The target, an ANR family transcriptional regulator from Enterobacterales, has this sequence: MDKYHQFARIAVKAECDECYLTALQFWQKSIKTKEGYLHREWVNKRIEMCKNKIARKQKNSYQFYAK

Our starting binder is an antibody Fv, with a heavy and a light chain: VH: EVQLVESGGGLVQPGGSLRLSCAASGFNLGIFGMNWVRQAPGKGLEWVGEIKPKEQGSTTHYAESVKGRFTISRDDSKNSLYLQMNSLKTEDTAVYYCARNHVNLNGNSGAGNGLDPWGQGTTVTVSS VL: DIVMTQTPLSLSVTPGQPASISCKSSQSVEDDADTLYLNWVLQKPGQSPQRLIYEASNRDSGVPDRFSGSGSGTDFTLKISRVEAEDVGVYYCMQTLGNPTFGQGTKLEIK

Computed backbone of the complex, before any changes:
Amino acid sequence: MDKYHQFARIAVKAECDECYLTALQFWQKSIKTKEGYLHREWVNKRIEMCKNKIARKQKNSYQFYAK
Amino acid sequence: EVQLVESGGGLVQPGGSLRLSCAASGFNLGIFGMNWVRQAPGKGLEWVGEIKPKEQGSTTHYAESVKGRFTISRDDSKNSLYLQMNSLKTEDTAVYYCARNHVNLNGNSGAGNGLDPWGQGTTVTVSS
Amino acid sequence: DIVMTQTPLSLSVTPGQPASISCKSSQSVEDDADTLYLNWVLQKPGQSPQRLIYEASNRDSGVPDRFSGSGSGTDFTLKISRVEAEDVGVYYCMQTLGNPTFGQGTKLEIK
């Protein structure tokens, strides 16, 4: 299995587990591989989705602690 | 605004114990990896240890110089990071900083991380 | 642990002149996706450290463009094209591929 598919498999599993920080990290690793560059448009959409999920989770938790 | 504030430093005798706190505001501390870094008077920066994000199991890792004596923990309900220091030595005298392991959420590439932000530090003096 | 070695350890520069700081790692700080886990941190006198550069070459928000980072593998460089008085402090390279480790620091002074 090439590096792209190794990283993408981990990222997909992490998304299914709602572990969006882990998913983001492995999608970002995957896009830097030779084969990942070929899929970059799709992978960038996954990256943005993960970033949005992290930001939403962060904002909700922050508002709880802040007020 | 993202901020880290350390507290709990002080003067302690060799062999004593001390607990440092790091209060986070502007972000949820459990989402990110967190680190302790220290600086002895007139010296450079030395990593002390880390706690991984909650989703990565909150596992801890330590520098060899403190392993077995220091313990890092997190209290999600208080959004706070702790450093329990036991069996303190004069060599542990330093300013202690907490720092967040940065995740690039805002557009620039890469899974690369660095420590950002850093707290203002709290001073620990271990002396007879 | 990955050992980080900075040169020079001290640097005295006339205002307006360039400065260059070298950082060498005992092993590669690239991961298997070619991400560079190399950072530059500035500690100004009496202040806590602050990140300046991440991933070897990306300036943090608010960092002037006279600062630039470059390098790959084990050899990295921080350059200041025109040193200003506000640039004084100690510069550290730091890697985060493994357990974070720092160079010894380079003290920048104005001549």

Numbering runs sequentially along each chain, without an antibody scheme. Every structure and binding effect here is a computational prediction, not a measurement.

The site is mostly helical and rich in lysine. At one part of it, heavy Glu55 and Gln56 in CDR-H2 meet the start of a target helix, around Tyr20, Leu21 and Thr22, while heavy Pro53 and Val103 rest against target Leu21. Heavy Leu105 in CDR-H3 lies on target Ile54, and CDR-H1 runs along target Lys57, Gln58 and Ser61. The light chain covers target Phe7 and offers acidic side chains to target Lys29 and Lys32.

We begin by changing heavy glycine 26 to lysine. Versus the starting design, this variant is predicted to be about an equally good binder. The glycine, in CDR-H1, only grazes target Tyr62, so there seems little to lose, and the lysine cannot be placed reliably. We keep the starting design.

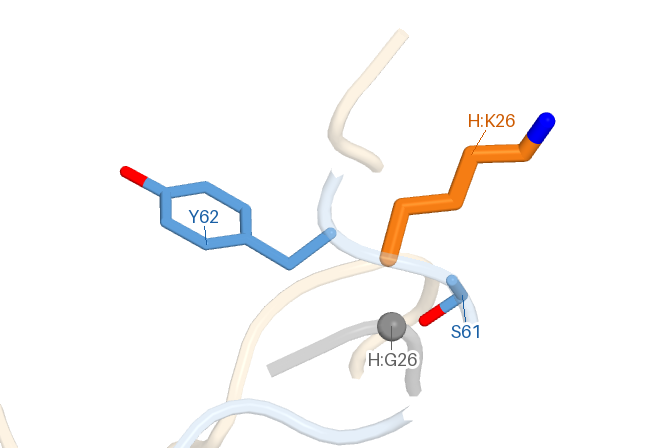
Heavy glycine 26 to lysine near target Ser61 and Tyr62, with the old residue in gray, the new one in orange and the target's residues in blue. Throughout, dashed lines are the polar contacts of just the one model drawn; only those that persist from model to model count as bonds in the text.

Next we change light threonine 35 to valine, in CDR-L1. Against the best design so far, its computed binding is judged about equivalent. Valine has threonine's shape but lacks the hydroxyl for the hydrogen bond to target Lys32. That bond may be worth little, though the valine's position is uncertain. The threonine stays.

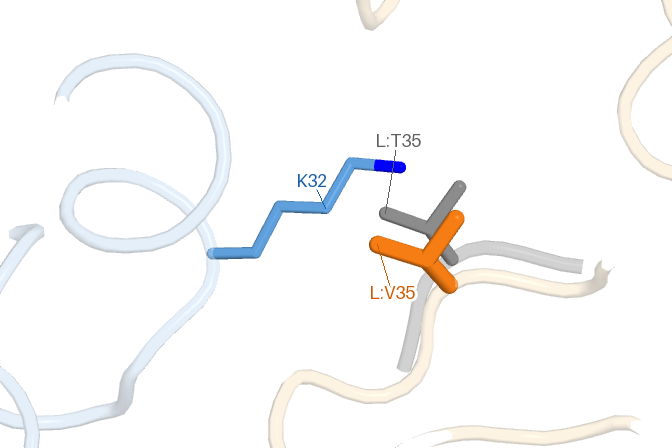
Light threonine 35 to valine, beside target Lys32.

Now take heavy glycine 26 to phenylalanine, heavy isoleucine 31 to asparagine, heavy glutamate 55 to tryptophan and light glutamate 55 to glutamine. The predicted result is a loss of binding relative to the best design so far.

Heavy Gly26 hardly meets the target, but heavy Ile31 leans on target Lys57 and Gln58, and light Glu55 forms a salt bridge with target Lys32. Heavy Glu55 hydrogen-bonds to the target backbone at Tyr20, Leu21 and Thr22, and to the Thr22 side chain. Tryptophan is unlikely to reproduce that, but with several changes and no trustworthy structure, we cannot assign blame.

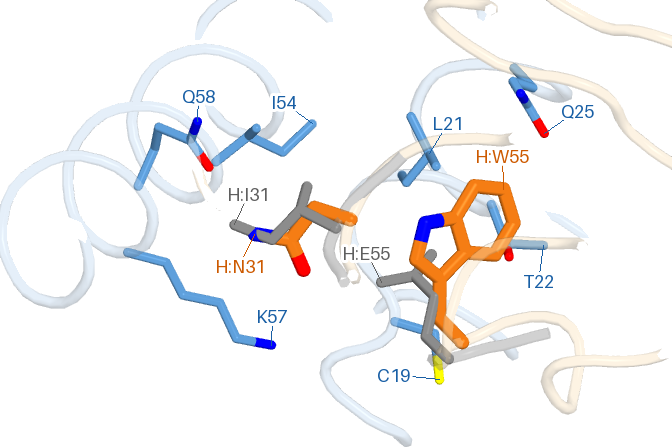
Heavy glutamate 55 to tryptophan and isoleucine 31 to asparagine, overlaid on the earlier pose with target Leu21, Thr22, Lys57 and Gln58.

The design bearing heavy serine 109 to threonine is expected to engage the target about as tightly as the best design so far. This CDR-H3 serine has no lasting contact, so an added methyl group plausibly matters little, although where it goes is unresolved. We leave the serine in place.

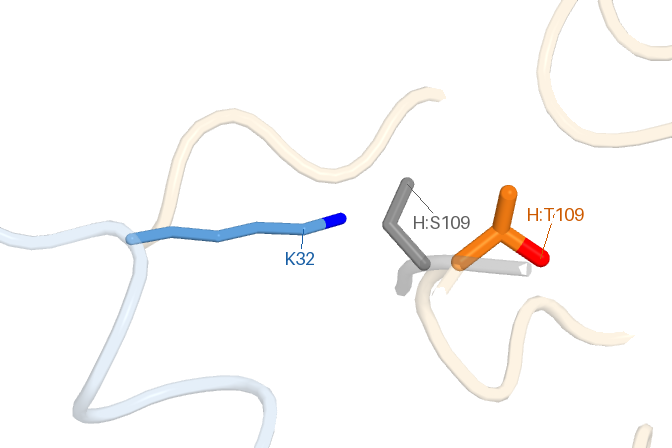
Heavy serine 109 to threonine, shown with target Lys32.

Consider heavy glutamate 55 to tyrosine, on its own. Versus the best design so far, this is predicted to be the weaker binder. The first turn of a helix exposes backbone NH groups, and a carboxylate is well suited to accept their hydrogen bonds. We have no dependable placement for tyrosine, but a bulky, neutral ring probably cannot cap the target helix that way.

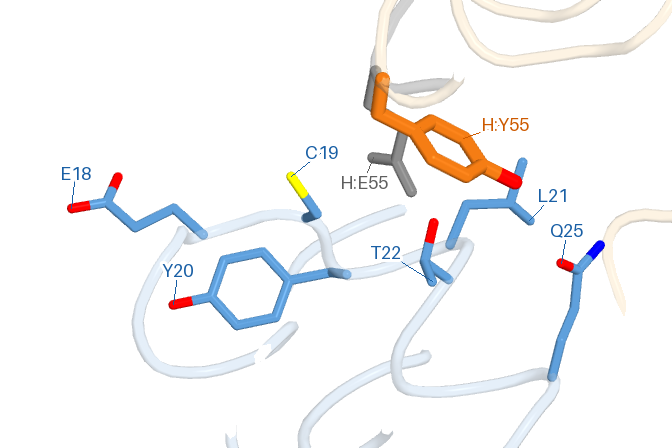
Heavy glutamate 55 to tyrosine, overlaid on the earlier pose with target Cys19, Tyr20, Leu21 and Thr22.

Another design combines heavy asparagine 28 to threonine, glutamate 55 to leucine, glutamine 56 to methionine and valine 103 to methionine. Its modelled binding comes out worse than that of the best design so far. Besides the helix cap, it puts at risk the hydrogen bonds from heavy Asn28 to target Ser61 and from heavy Gln56 to target Thr22, along with the fit of heavy Val103 against target Leu21. Lost polar contacts are a reasonable suspect, but the new arrangement is unclear.

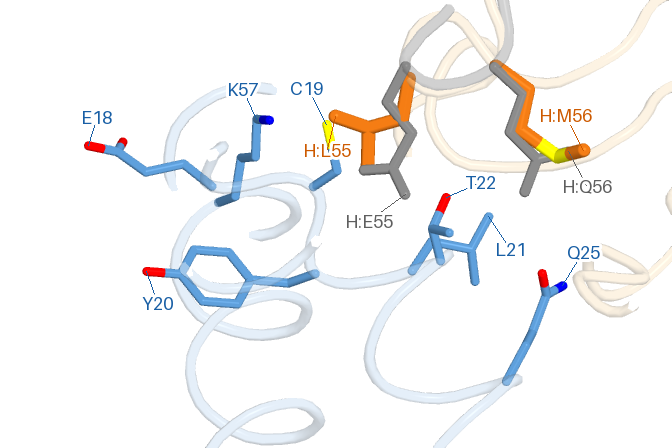
Heavy glutamate 55 to leucine and glutamine 56 to methionine, overlaid on the earlier pose with target Tyr20, Leu21 and Thr22.

For heavy glutamine 56 to glutamate alone, the computed result is a loss of binding relative to the best design so far. Glutamine's amide hydrogen-bonds to target Thr22. Glutamate is similar in size, but it cannot donate a hydrogen bond, and it puts another negative charge next to heavy Glu55. Either could matter, and without a reliable structure we cannot choose.

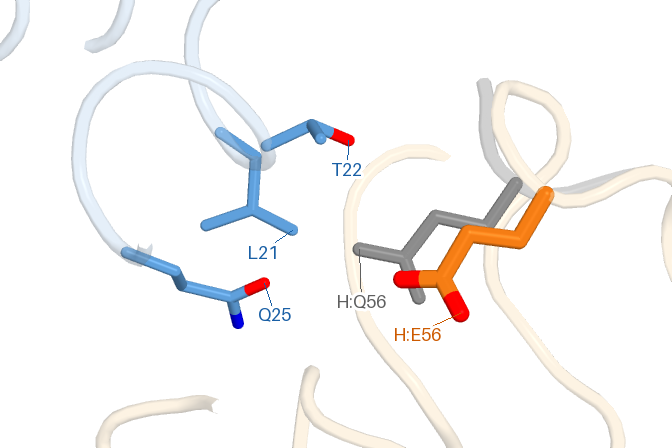
Heavy glutamine 56 to glutamate, overlaid on the earlier pose with target Leu21, Thr22 and Gln25.

Now we change heavy phenylalanine 32 to asparagine, heavy glutamine 56 to histidine, heavy asparagine 108 to tryptophan and light aspartate 32 to valine. This binder is predicted to hold the target less tightly than the best design so far.

Before the changes, heavy Phe32 rests on target Gln58, heavy Gln56 bonds to target Thr22, and heavy Asn108 just brushes target Lys3's distant fellow lysine, Lys51. Light Asp32 lies against target Phe7, bonds through its backbone to target Lys3 and pairs with target Lys29. Valine cannot keep that salt bridge, but the new contacts are unknown, and any of these changes could contribute.

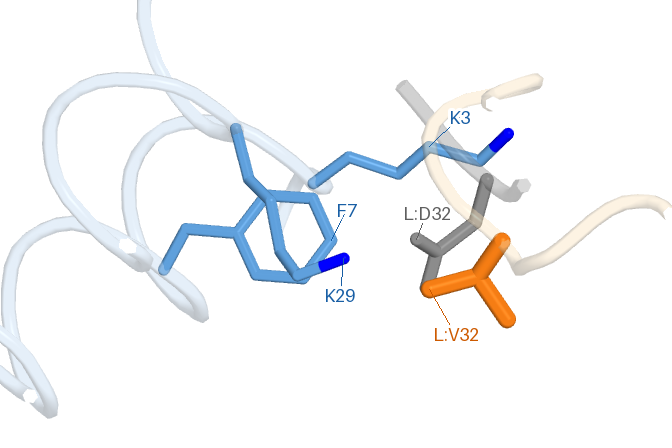
Light aspartate 32 to valine, with target Lys3, Phe7 and Lys29.

The next design has heavy glutamine 56 to valine, heavy leucine 105 to phenylalanine, heavy glycine 110 to asparagine and light aspartate 31 to glutamine. Versus the best design so far, it is expected to be the weaker binder. It gives up the amide that bonds to target Thr22 and a charge paired with target Lys29. It also adds bulk where heavy Leu105 meets target Ile54 and heavy Gly110 skims target Gln28. The variant cannot be positioned with confidence, and these effects cannot be separated.

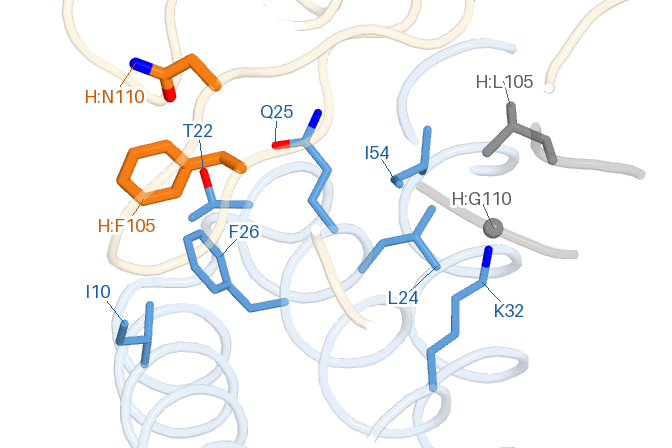
Heavy leucine 105 to phenylalanine and glycine 110 to asparagine, overlaid on the earlier pose with target Leu24, Gln25 and Ile54.

Still working from the starting design, we change light tyrosine 37 to leucine. Its computed binding is judged better. The tyrosine, in CDR-L1, scarcely reaches target Lys29, and the leucine makes no persistent contact. The binder shifts on the target, and light Asp31 loses its salt bridge to target Lys29. Perhaps the smaller side chain lets the binder settle differently, but the contacts do not explain the gain. We carry this change forward.

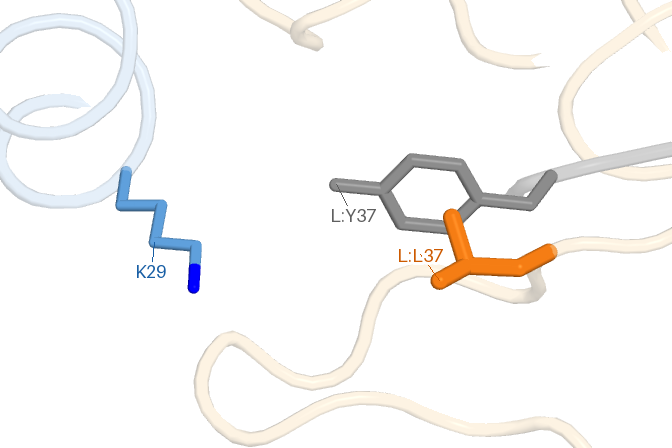
Light tyrosine 37 to leucine, near target Lys29.

On that background we examine heavy glutamate 55 to methionine, and the prediction is a large loss of binding relative to the best design so far. Methionine is flexible and close to glutamate in length, yet has no carboxylate for the target backbone from Tyr20 to Thr22. Its placement is uncertain, but together with the tyrosine result, this points to lost hydrogen bonds and charge more than to bulk.

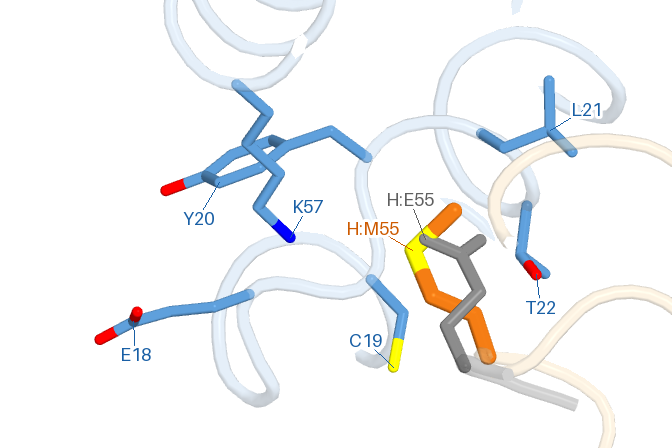
Heavy glutamate 55 to methionine, overlaid on the earlier pose with target Cys19, Tyr20, Leu21 and Thr22.

In CDR-H3, we change heavy valine 103 to arginine, leucine 105 to isoleucine, asparagine 106 to valine and asparagine 108 to aspartate. This design is modelled as engaging the target far less tightly than the best design so far.

Going in, heavy Val103 sits on target Leu21, and heavy Leu105 sits on target Ile54 while its backbone bonds to target Lys51. Heavy Asn106 grazes that lysine, and heavy Asn108 lies against target Asn44. A long, charged arginine may suit the hydrophobic contact poorly, but we have neither a clear structure nor that change alone.

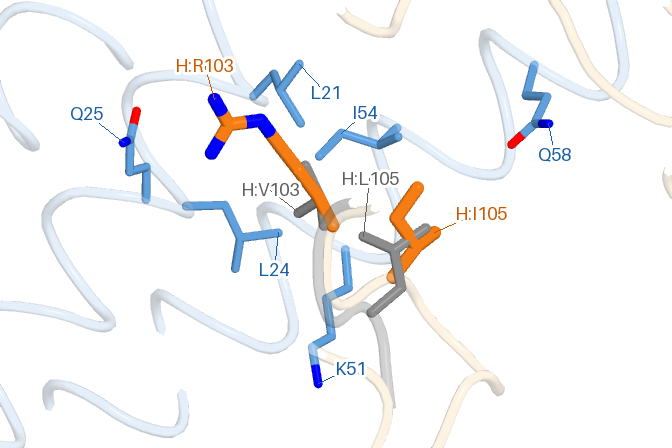
Heavy leucine 105 to isoleucine and valine 103 to arginine, with target Leu21, Leu24, Lys51 and Ile54.

Now take heavy phenylalanine 27 to leucine, in CDR-H1. Versus the best design so far, this is predicted to be the stronger binder. Phenylalanine only brushes target Gln58, and leucine only brushes target Gln58 and Tyr62. Next door, however, the backbone of heavy Gly26 gains a hydrogen bond to target Gln58. A smaller hydrophobic residue may let the loop lie better along the helix. We keep the leucine.

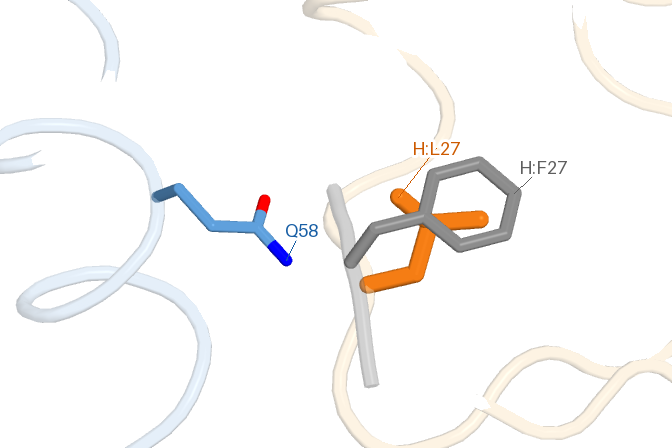
Heavy phenylalanine 27 to leucine, beside target Gln58.

We then combine heavy glycine 26 to lysine, isoleucine 31 to valine, asparagine 104 to aspartate and serine 109 to threonine. Against the best design so far, predicted binding is better, and all four changes go forward.

Heavy Lys26 retains the backbone bond to target Gln58. Heavy Val31 still rests on target Lys57 but gives up Gln58, against which heavy Asn28 now packs. Where heavy Asn104 hardly reached target Lys51, Asp104 makes a backbone hydrogen bond to it, and its negative charge may suit that lysine. Heavy Thr109 stays marginal, brushing target Asn44 instead of Gln28 and Lys51. The changes at 26 and 109 were each about neutral on the starting design, but nothing isolates the source of this gain.

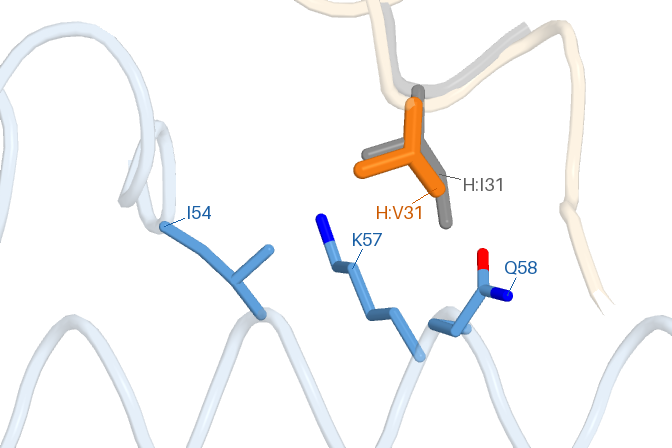
Heavy isoleucine 31 to valine, with target Ile54, Lys57 and Gln58.

For heavy glycine 107 to asparagine, computed binding is roughly on a par with the best design so far. A glancing contact between this CDR-H3 residue and target Lys51 becomes a backbone hydrogen bond. Such a bond may gain little if it merely replaces one to water. The glycine stays.

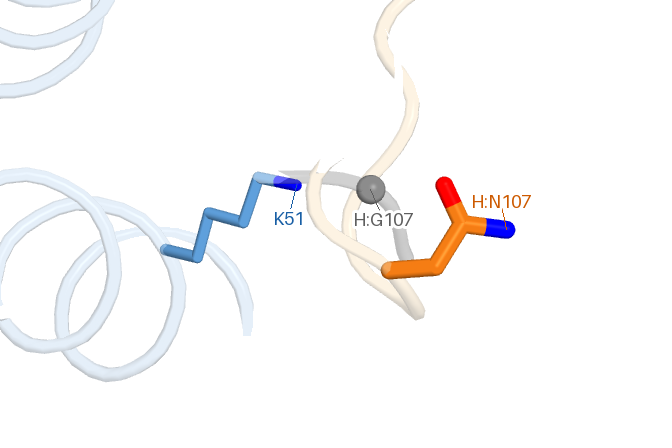
Heavy glycine 107 to asparagine, beside target Lys51.

The design bearing heavy aspartate 116 to serine is expected to bind about as tightly as the best design so far. Neither residue, at the base of CDR-H3, stays in contact with the target, which fits the lack of an effect. We keep the aspartate.

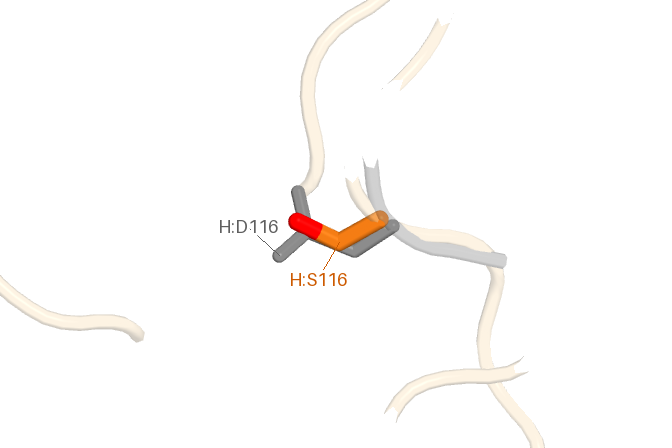
Heavy aspartate 116 to serine, with no target residue near enough to draw.

The best design overall therefore carries light Leu37 and heavy Lys26, Leu27, Val31, Asp104 and Thr109. It is predicted to bind far better than the start, with moderate confidence in the modelled interface. Here is its sequence: VH: EVQLVESGGGLVQPGGSLRLSCAASKLNLGVFGMNWVRQAPGKGLEWVGEIKPKEQGSTTHYAESVKGRFTISRDDSKNSLYLQMNSLKTEDTAVYYCARNHVDLNGNTGAGNGLDPWGQGTTVTVSS VL: DIVMTQTPLSLSVTPGQPASISCKSSQSVEDDADTLLLNWVLQKPGQSPQRLIYEASNRDSGVPDRFSGSGSGTDFTLKISRVEAEDVGVYYCMQTLGNPTFGQGTKLEIK

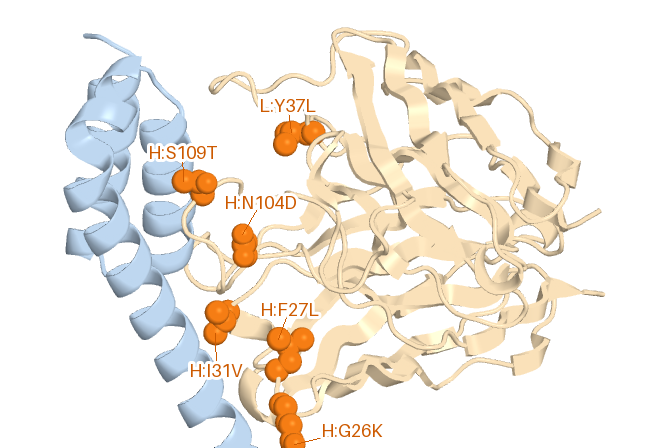
The whole final complex, with the target in pale blue, the binder in pale orange and the side chains that differ from the start as orange spheres.

So what does this target want? Most clearly, the predictions favor glutamate at heavy 55, capping the target helix at Tyr20 to Thr22, with a neutral glutamine beside it at heavy 56. The favored design also keeps hydrophobic residues against target Leu21 and Ile54: heavy Pro53 and Val103 on the former, heavy Phe32 and Leu105 on the latter. Acidic light Asp32 and Glu55 pair with target Lys29 and Lys32, while heavy Asn28 and the backbones of CDR-H1 and CDR-H3 supply hydrogen bonds to target Ser61, Gln58 and Lys51. Support for these other side chains is less direct, since none was changed alone.

At the margins, the predictions favor leucine over the aromatic residues at light 37 and heavy 27, even though neither leucine makes much contact. They argue against aromatic or hydrophobic replacements at heavy 55, an added negative charge at heavy 56, and wholesale changes around heavy Val103 and Leu105. And they caution against judging by a single contact, since a design can lose a salt bridge and improve in predicted binding, or gain a hydrogen bond and stay level.